Nanobody variants against BnaCnng46440D protein from Brassiceae

The target is BnaCnng46440D protein, and the sequence shown may be one domain of it: MRENDGVDGLASATLNIIVEEVYRIRDLRTAEKNLQTTASNIGKTDQRHNLNKNKKRIEELTTALALRPDTAANVGQRAHWTREKEACETRVANMEQNN
The starting binder is a nanobody, numbered sequentially along the chain: QVQLQESGGGLVQAGGSLRLSCAASGSILSINAVGWYRQAPGKEREFVAGITSSGMLDYADSVKGRFTISRDNAKNTVYLQMNSLKPEDTAVYYCAVVQLSRGSYGYYTPDEMDYWGQGTQVTVSS

Structure prediction before any mutation:
Amino acid sequence: MRENDGVDGLASATLNIIVEEVYRIRDLRTAEKNLQTTASNIGKTDQRHNLNKNKKRIEELTTALALRPDTAANVGQRAHWTREKEACETRVANMEQNN
Amino acid sequence: QVQLQESGGGLVQAGGSLRLSCAASGSILSINAVGWYRQAPGKEREFVAGITSSGMLDYADSVKGRFTISRDNAKNTVYLQMNSLKPEDTAVYYCAVVQLSRGSYGYYTPDEMDYWGQGTQVTVSS
Repeated sequence: MRENDGVDGLASATLNIIVEEVYRIRDLRTAEKNLQTTASNIGKTDQRHNLNKNKKRIEELTTALALRPDTAANVGQRAHWTREKEACETRVANMEQNN
Repeated sequence: QVQLQESGGGLVQAGGSLRLSCAASGSILSINAVGWYRQAPGKEREFVAGITSSGMLDYADSVKGRFTISRDNAKNTVYLQMNSLKPEDTAVYYCAVVQLSRGSYGYYTPDEMDYWGQGTQVTVSS
């Protein structure tokens, strides 16, 4: 063993390779975790943006319907806005239920 | 309370232009939209054009392409630019506001139009 420093040197070099591989695997797992965290944060921001967009559209359509009274002259436009408002309300309900 | 004052009416020949103004004062922070309406003698009041606080525009089919509604938030004033006027546009023009109020369980319910101006006469001669 002591007379064969080449063997001790080889064992030490093998251990260093193993240690470097362990750190490399740990670094790869850390990078994967950071990517998952980043993707989760982007998804939450998109969901909140979409929710607010639909809520603002509901308010806007409610206001527009109040401008055009419910008379025969306004039936077509009011039906179109009512349908869009209901679609927005459905999207909001689905978003709030899933979170 | 909101107070509205229309101005800019008058007599104009067919094909001419007028610009109406609707100046708002009082408790104006709660206004969600402003609409222009008109009433000719013997007829019901009808919708002409509207603008919401978010900037959504709406026009009756009879005025599309001829009338333009706009807003100056610094002056709390809404304008109706009327081009290519026709004798059938002759009416008293009114502005009115929409204010939303919260209904039960936080649902917004539109009020009836609570505040109207006194009106401004527009007469289009042939």
All structures here are computer models, and every binding effect is a prediction scored from those modelled interfaces, not a measurement.

1. The first variant carries p.Gly35Tyr, p.Met56Val and p.Asp58Ile. In the starting binder, Gly35 (CDR1) only grazes target Leu67. In CDR2, Met56 lies against target Glu60, Ala64 and Trp81, while Asp58 forms a salt bridge with target Arg68 and also contacts Trp81. Our model estimates that this combination greatly diminishes binding, so the starting design remains the incumbent. No reliable interface is modelled for the variant. Isoleucine cannot form the salt bridge, which may contribute, but the three mutations are not separated.

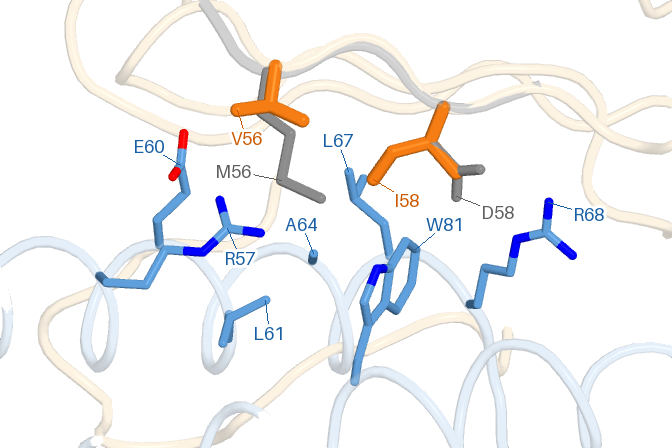
Close-up of p.Met56Val and p.Asp58Ile laid onto the earlier design's pose, with old side chains gray, new ones orange and target residues, including Glu60, Ala64, Arg68 and Trp81, blue. The close-ups each come from a single predicted structure, whose polar contacts are dashed; the text goes by what most predictions agree on, which may be fewer bonds.

2. The next variant combines p.Gly35Leu with p.Gly50Phe. Both glycines, one in CDR1 and one in CDR2, lightly touch target Leu67 in the incumbent. If this pair is introduced into the binder, binding to the target is predicted to weaken severely, and the incumbent stands. The model finds no trustworthy placement for the variant. A likely reason is size: two bulky side chains replace two residues that have none, close to the same target leucine.

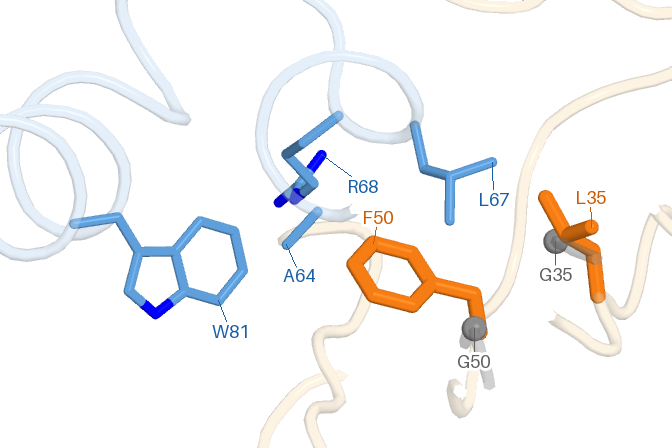
Close-up of p.Gly50Phe and p.Gly35Leu, with target Ala64, Leu67, Arg68 and Trp81.

3. This variant carries p.Tyr59His, p.Gly106Pro and p.Tyr108Gly. Tyr59 (CDR2) hydrogen-bonds to target Arg68 through its own backbone. In CDR3, Gly106 has no steady contact and Tyr108 only brushes target Thr62. The combination is worth a look, because it is predicted to improve binding to the target, and it becomes the incumbent. His59 keeps the backbone hydrogen bond, while Gly108 loses the light touch. Elsewhere, Ala33 and Leu100 gain contact with target Thr63 and Thr52 with Ala64, although Met56 loses Ala64 and Val98 loses Leu67. These mixed shifts do not show which mutation matters.

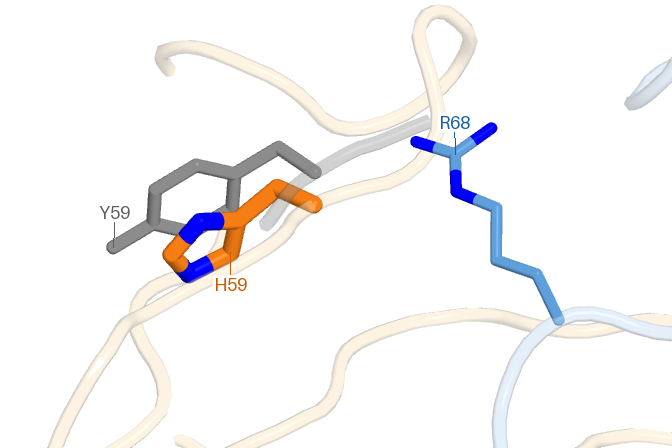
Close-up of p.Tyr59His, with target Arg68.

4. Here the mutations are p.Thr52Lys, p.Pro110Trp and p.Met113Val. Thr52 (CDR2) contacts target Glu60, Thr63 and Ala64, Pro110 (CDR3) touches nothing steadily, and Met113 (CDR3) rests on target Leu67. Together they are expected to weaken binding drastically, and the incumbent is kept. The modelled complex no longer settles into a credible arrangement. Lysine is longer than threonine and charged, so it may fit poorly beside Thr63 and Ala64, but the other two mutations could equally be responsible.

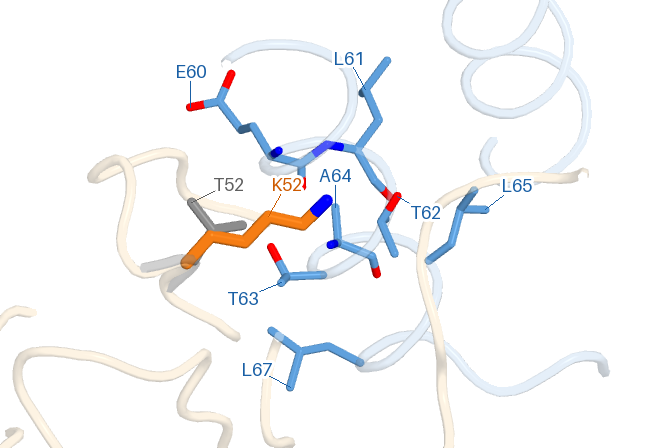
Close-up of p.Thr52Lys laid onto the earlier design's pose, with target residues including Glu60, Thr63 and Ala64.

5. Three CDR3 mutations follow: p.Val98Ala, p.Ser104Pro and p.Tyr105Gln. Val98 contacts target Ala66, whereas Ser104 and Tyr105 have no steady target contact. Our model estimates that the combination diminishes binding, and the incumbent does not change. Ala98 only skims Ala66, Pro104 and Gln105 remain without contacts, and Leu100 gains target Thr62. The smaller alanine offers less surface to Ala66, which may explain part of the loss.

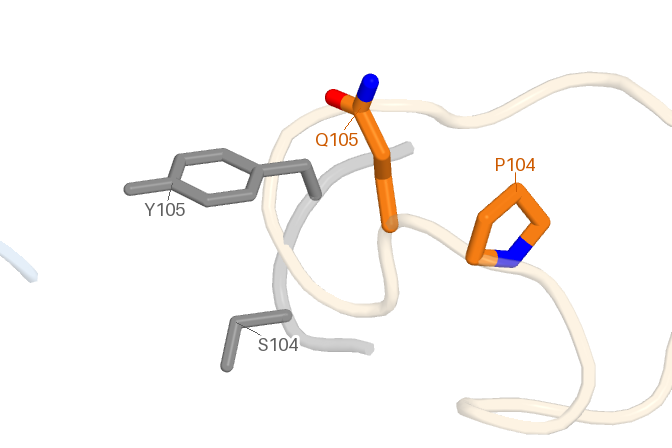
Close-up of p.Tyr105Gln and p.Ser104Pro, with the old binder laid onto the new pose and no target residue close enough to be drawn.

6. This variant pairs p.Thr52Val with p.Arg102Phe. Thr52 contacts target Glu60, Thr63 and Ala64, while Arg102 (CDR3) has no steady target contact. If both are introduced into the binder, binding to the target is predicted to improve, and the pair is carried forward in a new incumbent. Val52 keeps Thr63 and Ala64 but gives up Glu60, and Phe102 now contacts Glu59 and Thr62. Ala33 loses Thr63 and Leu100 loses Glu59. The added aromatic surface at position 102 is a plausible source of the gain, though Val52 may also contribute.

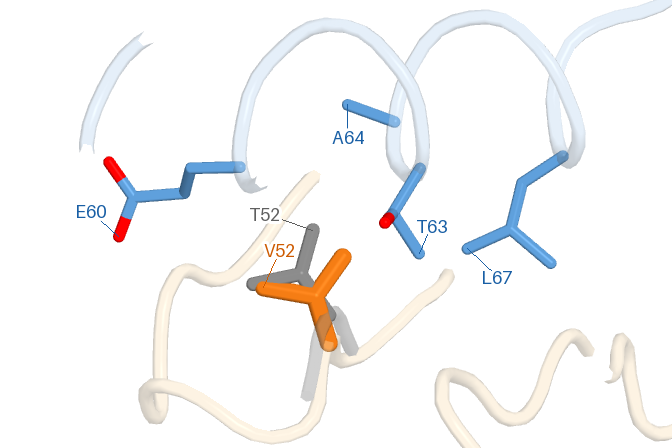
Close-up of p.Thr52Val, with target Glu60, Thr63, Ala64 and Leu67.

7. The mutations here are p.Val34Thr, p.Gly35Asp and p.Val52Thr. Val34 and Gly35 (CDR1) both lightly touch target Leu67, and Val52 contacts Thr63 and Ala64. The combination is worth a look, because it is predicted to impair binding to the target very strongly, leaving the incumbent in place. No dependable pose emerges. Thr52 is present in earlier designs that do have one, so suspicion falls more on the CDR1 changes, perhaps on the charge that Asp35 brings near nonpolar Leu67.

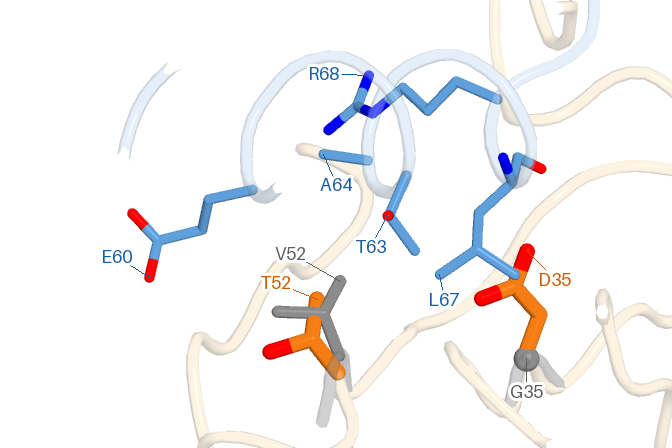
Close-up of p.Val52Thr and p.Gly35Asp laid onto the earlier design's pose, with target residues including Thr63, Ala64 and Leu67.

8. Next come p.Asn32Thr, p.Ala33Tyr and p.Met56Ile. In CDR1, Asn32 grazes target Thr63 and Ala33 sits against Leu67; in CDR2, Met56 contacts Glu60, Ala64 and Trp81. The trio is expected to weaken binding by a large margin, and the incumbent holds. The variant's interface cannot be modelled with confidence. Tyr33 is far larger than the alanine it replaces and may crowd Leu67, but Met56 is altered too, so the cause stays open.

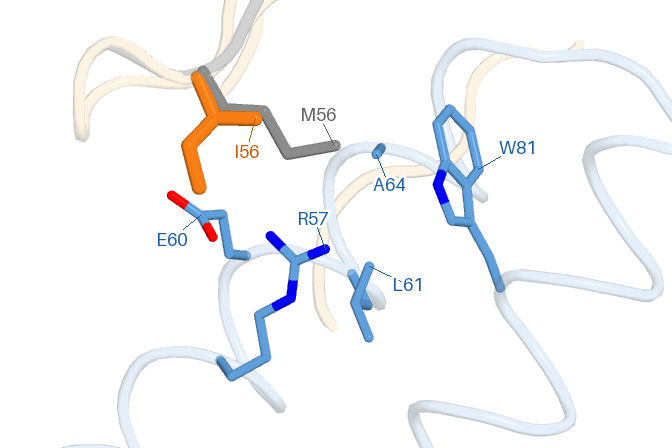
Close-up of p.Met56Ile laid onto the earlier design's pose, with target residues including Glu60, Ala64 and Trp81.

9. This variant has p.Leu100Phe, p.Phe102Ile and p.Glu112Asp, all in CDR3. Leu100 contacts target Thr62 and Thr63, Phe102 contacts Glu59 and Thr62, and Glu112 lightly touches Ala66. Our model estimates that the combination leaves binding about the same, and the incumbent is retained. Phe100 keeps both threonines, but Ile102 and Asp112 have no steady contact. Tyr105 gains Glu59 while Pro110 loses Thr62. Gains and losses may roughly cancel.

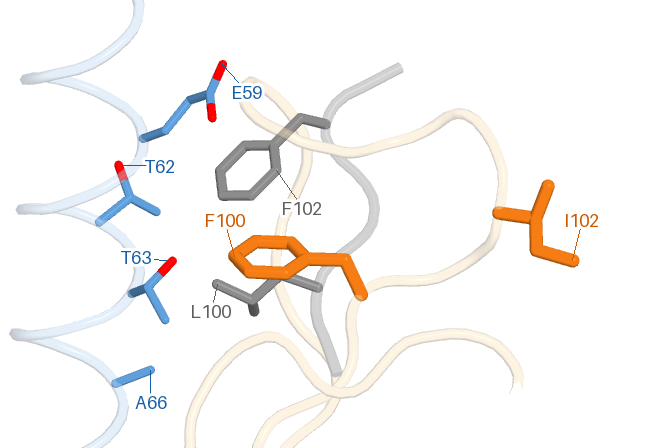
Close-up of p.Leu100Phe and p.Phe102Ile, with target Glu59, Thr62, Thr63 and Ala66.

10. The mutations are p.Ser54Thr, p.Asp58Thr and p.Glu112Arg. Ser54 (CDR2) hydrogen-bonds to target Glu60 and lies against it, Asp58 has its salt bridge with Arg68 and its contact with Trp81, and Glu112 barely reaches Ala66. If they are introduced together, binding to the target is predicted to improve, and this variant becomes the incumbent. Thr54 preserves the Glu60 contacts. Thr58 exchanges the salt bridge for a hydrogen bond to Arg68 and contacts both Arg68 and Trp81. Arg112 hydrogen-bonds to the backbone of Ala66 and contacts that residue; its longer side chain probably helps, although the three effects are not isolated.

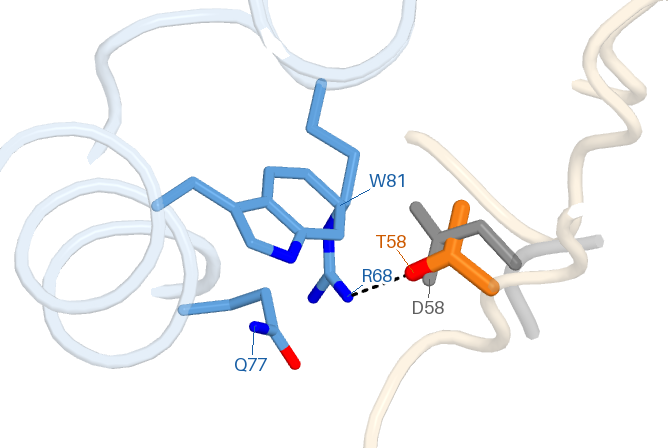
Close-up of p.Asp58Thr, with target Arg68, Gln77 and Trp81.

11. Now p.Gly50Arg, p.Thr54Asp and p.Leu100Glu are combined. Gly50 lightly touches target Leu67, Thr54 hydrogen-bonds to Glu60, and Leu100 contacts Thr62 and Thr63. The combination is worth a look, because it is predicted to impair binding to the target profoundly, so the incumbent is unchanged. The model yields no convincing interface. Asp54 would place a negative charge beside negatively charged Glu60, a likely but unisolated problem.

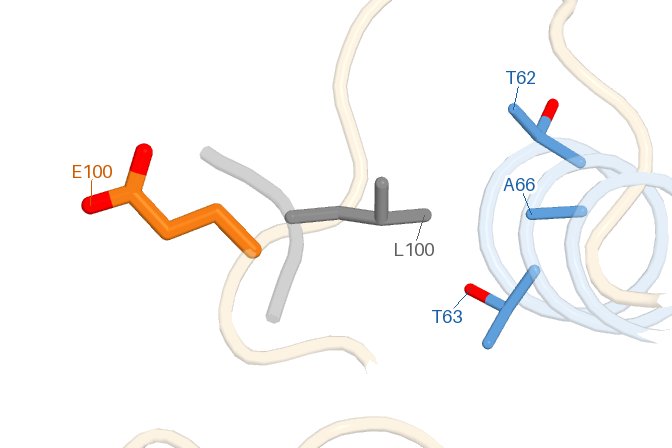
Close-up of p.Leu100Glu laid onto the earlier design's pose, with target Thr62, Thr63 and Ala66.

12. This variant carries p.Asn32Lys, p.Gly50Tyr and p.Leu100Val. Asn32 grazes target Thr63, Gly50 grazes Leu67, and Leu100 contacts Thr62 and Thr63. Together they are expected to weaken binding severely, and the incumbent survives. Again the partners have no well-defined modelled arrangement. The bulk of Tyr50 near Leu67 is one plausible cause, but the result does not separate it from the other two changes.

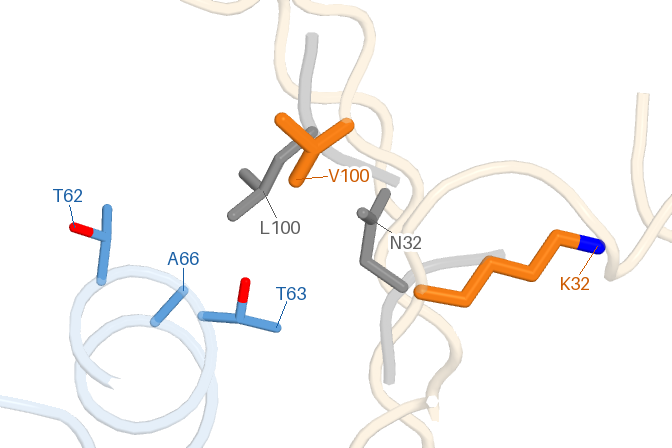
Close-up of p.Leu100Val and p.Asn32Lys laid onto the earlier design's pose, with target Thr62, Thr63 and Ala66.

13. The mutations are p.Gly50Glu, p.Tyr105Leu and p.Arg112Lys. Gly50 touches Leu67 lightly, Tyr105 now contacts target Lys55 and Ile58, and Arg112 contacts Ala66 and hydrogen-bonds to its backbone. Our model estimates that this set greatly diminishes binding, and the incumbent remains. The predicted interface is lost as a confident structure. Glu50 adds both size and charge beside nonpolar Leu67, which may be harmful, while Leu105 also removes an aromatic ring.

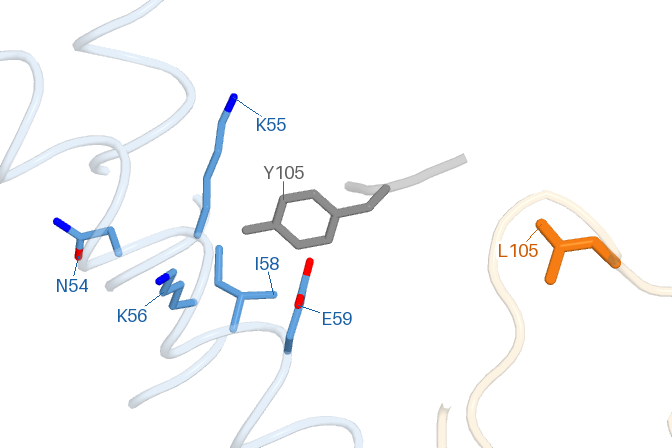
Close-up of p.Tyr105Leu laid onto the earlier design's pose, with target residues including Lys55, Ile58 and Glu59.

14. Here p.Ala33Thr joins p.Thr58Glu. Ala33 contacts target Leu67, and Thr58 hydrogen-bonds to Arg68 while contacting Arg68 and Trp81. If both are introduced into the binder, binding to the target is predicted to weaken greatly, and the incumbent stays. Thr33 contacts Thr63 as well as Leu67, and Glu58 forms a salt bridge with Arg68 and contacts Trp81, yet the whole pose shifts. The listed contacts look favorable and do not explain the loss.

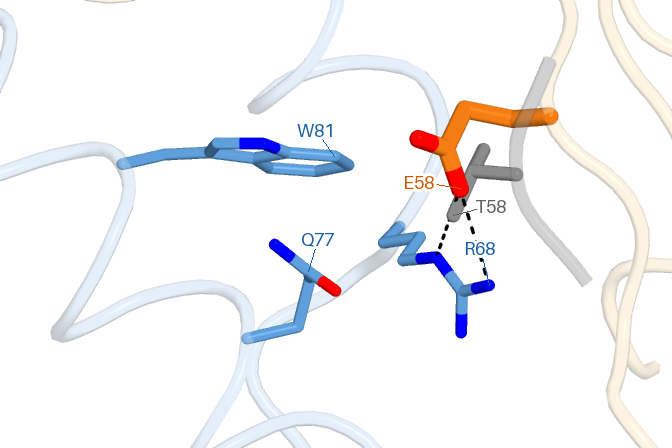
Close-up of p.Thr58Glu, with target Arg68, Gln77 and Trp81.

15. This variant contains p.Thr58Asp, p.Phe102Arg and p.Tyr105Asp. Thr58 engages Arg68 and Trp81, Phe102 contacts Glu59 and Thr62, and Tyr105 contacts Lys55 and Ile58. The combination is worth a look, because it is predicted to impair binding to the target, and the incumbent is not replaced. Asp58 restores the salt bridge with Arg68, but Arg102 barely meets Thr62 and Asp105 has no steady contact. Thr54 gains Lys56 and Leu100 gains Ala66. Losing two aromatic contact surfaces probably outweighs these gains.

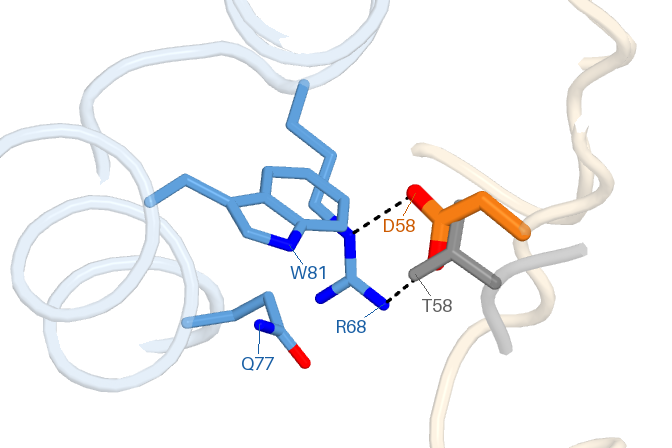
Close-up of p.Thr58Asp, with target Arg68, Gln77 and Trp81.

16. The last variant brings together p.Gly35Tyr, p.Thr58Asp and p.Arg112Leu. Gly35 grazes Leu67, Thr58 engages Arg68 and Trp81, and Arg112 holds Ala66, including its backbone. The trio is expected to weaken binding drastically, and the incumbent is kept. No firm pose is predicted. Asp58 is compatible with a confident pose in other designs, so Tyr35 or Leu112 is the likelier culprit; leucine cannot make the hydrogen bond that Arg112 makes.

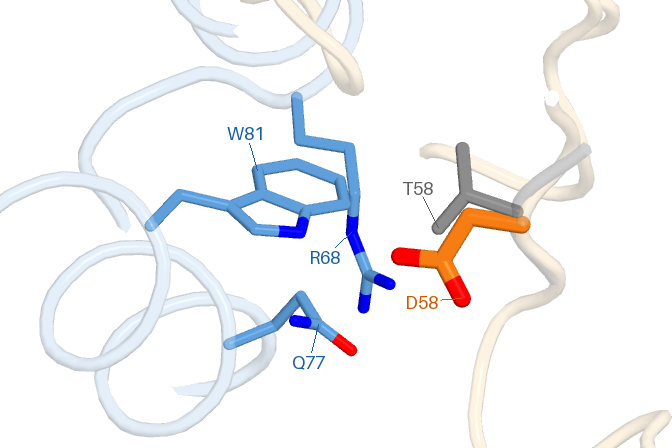
Close-up of p.Thr58Asp laid onto the earlier design's pose, with target Arg68, Gln77 and Trp81.

The overall best design is the variant from paragraph 10, predicted to bind far better than the starting binder: QVQLQESGGGLVQAGGSLRLSCAASGSILSINAVGWYRQAPGKEREFVAGIVSTGMLTHADSVKGRFTISRDNAKNTVYLQMNSLKPEDTAVYYCAVVQLSFGSYPYGTPDRMDYWGQGTQVTVSS

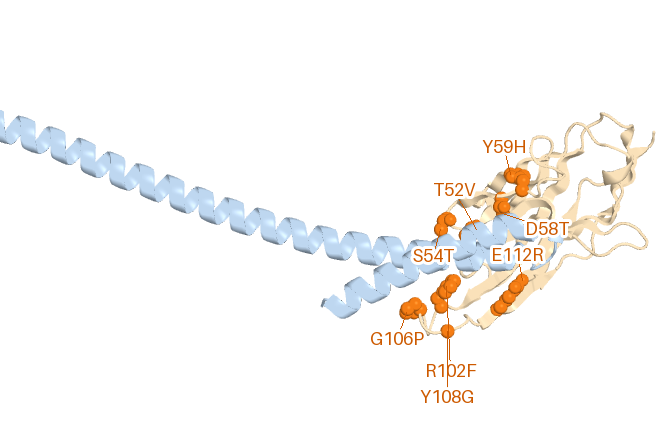
The whole final complex, with the target pale blue, the binder pale orange and the side chains that differ from the start shown as orange spheres.

What this target wants from a binder, as far as the predictions go, is a closely fitted, mostly nonpolar surface with a few polar contacts. Around target Leu67, the predictions favor small residues at binder positions 33, 35 and 50. Every larger replacement tried there belongs to a strongly weakened variant, though always alongside other mutations. Framework residues Tyr37 and Phe47 also meet Leu67 and are never varied.

In CDR2, Val52 suits Thr63 and Ala64, Thr54 suits Glu60, and Met56 spans Glu60, Ala64 and Trp81; neither valine nor isoleucine at 56 appears in a successful variant. At position 58, threonine is part of the best design. Aspartate is workable, but a salt bridge with Arg68 does not by itself ensure stronger predicted binding.

In CDR3, the predictions favor a nonpolar residue at 100, with leucine or phenylalanine both workable, and aromatic residues at 102 and 105 facing Glu59, Thr62, Lys55 and Ile58. Isoleucine at 102 costs contacts without a clear net penalty. Arginine at 112 reaches the backbone of Ala66, and neither lysine nor leucine replaces it successfully in the combinations tried. The main things to avoid are bulk or charge near Leu67 and negative charge beside Glu60. Because nearly every variant combines mutations, these remain preferences to test one at a time.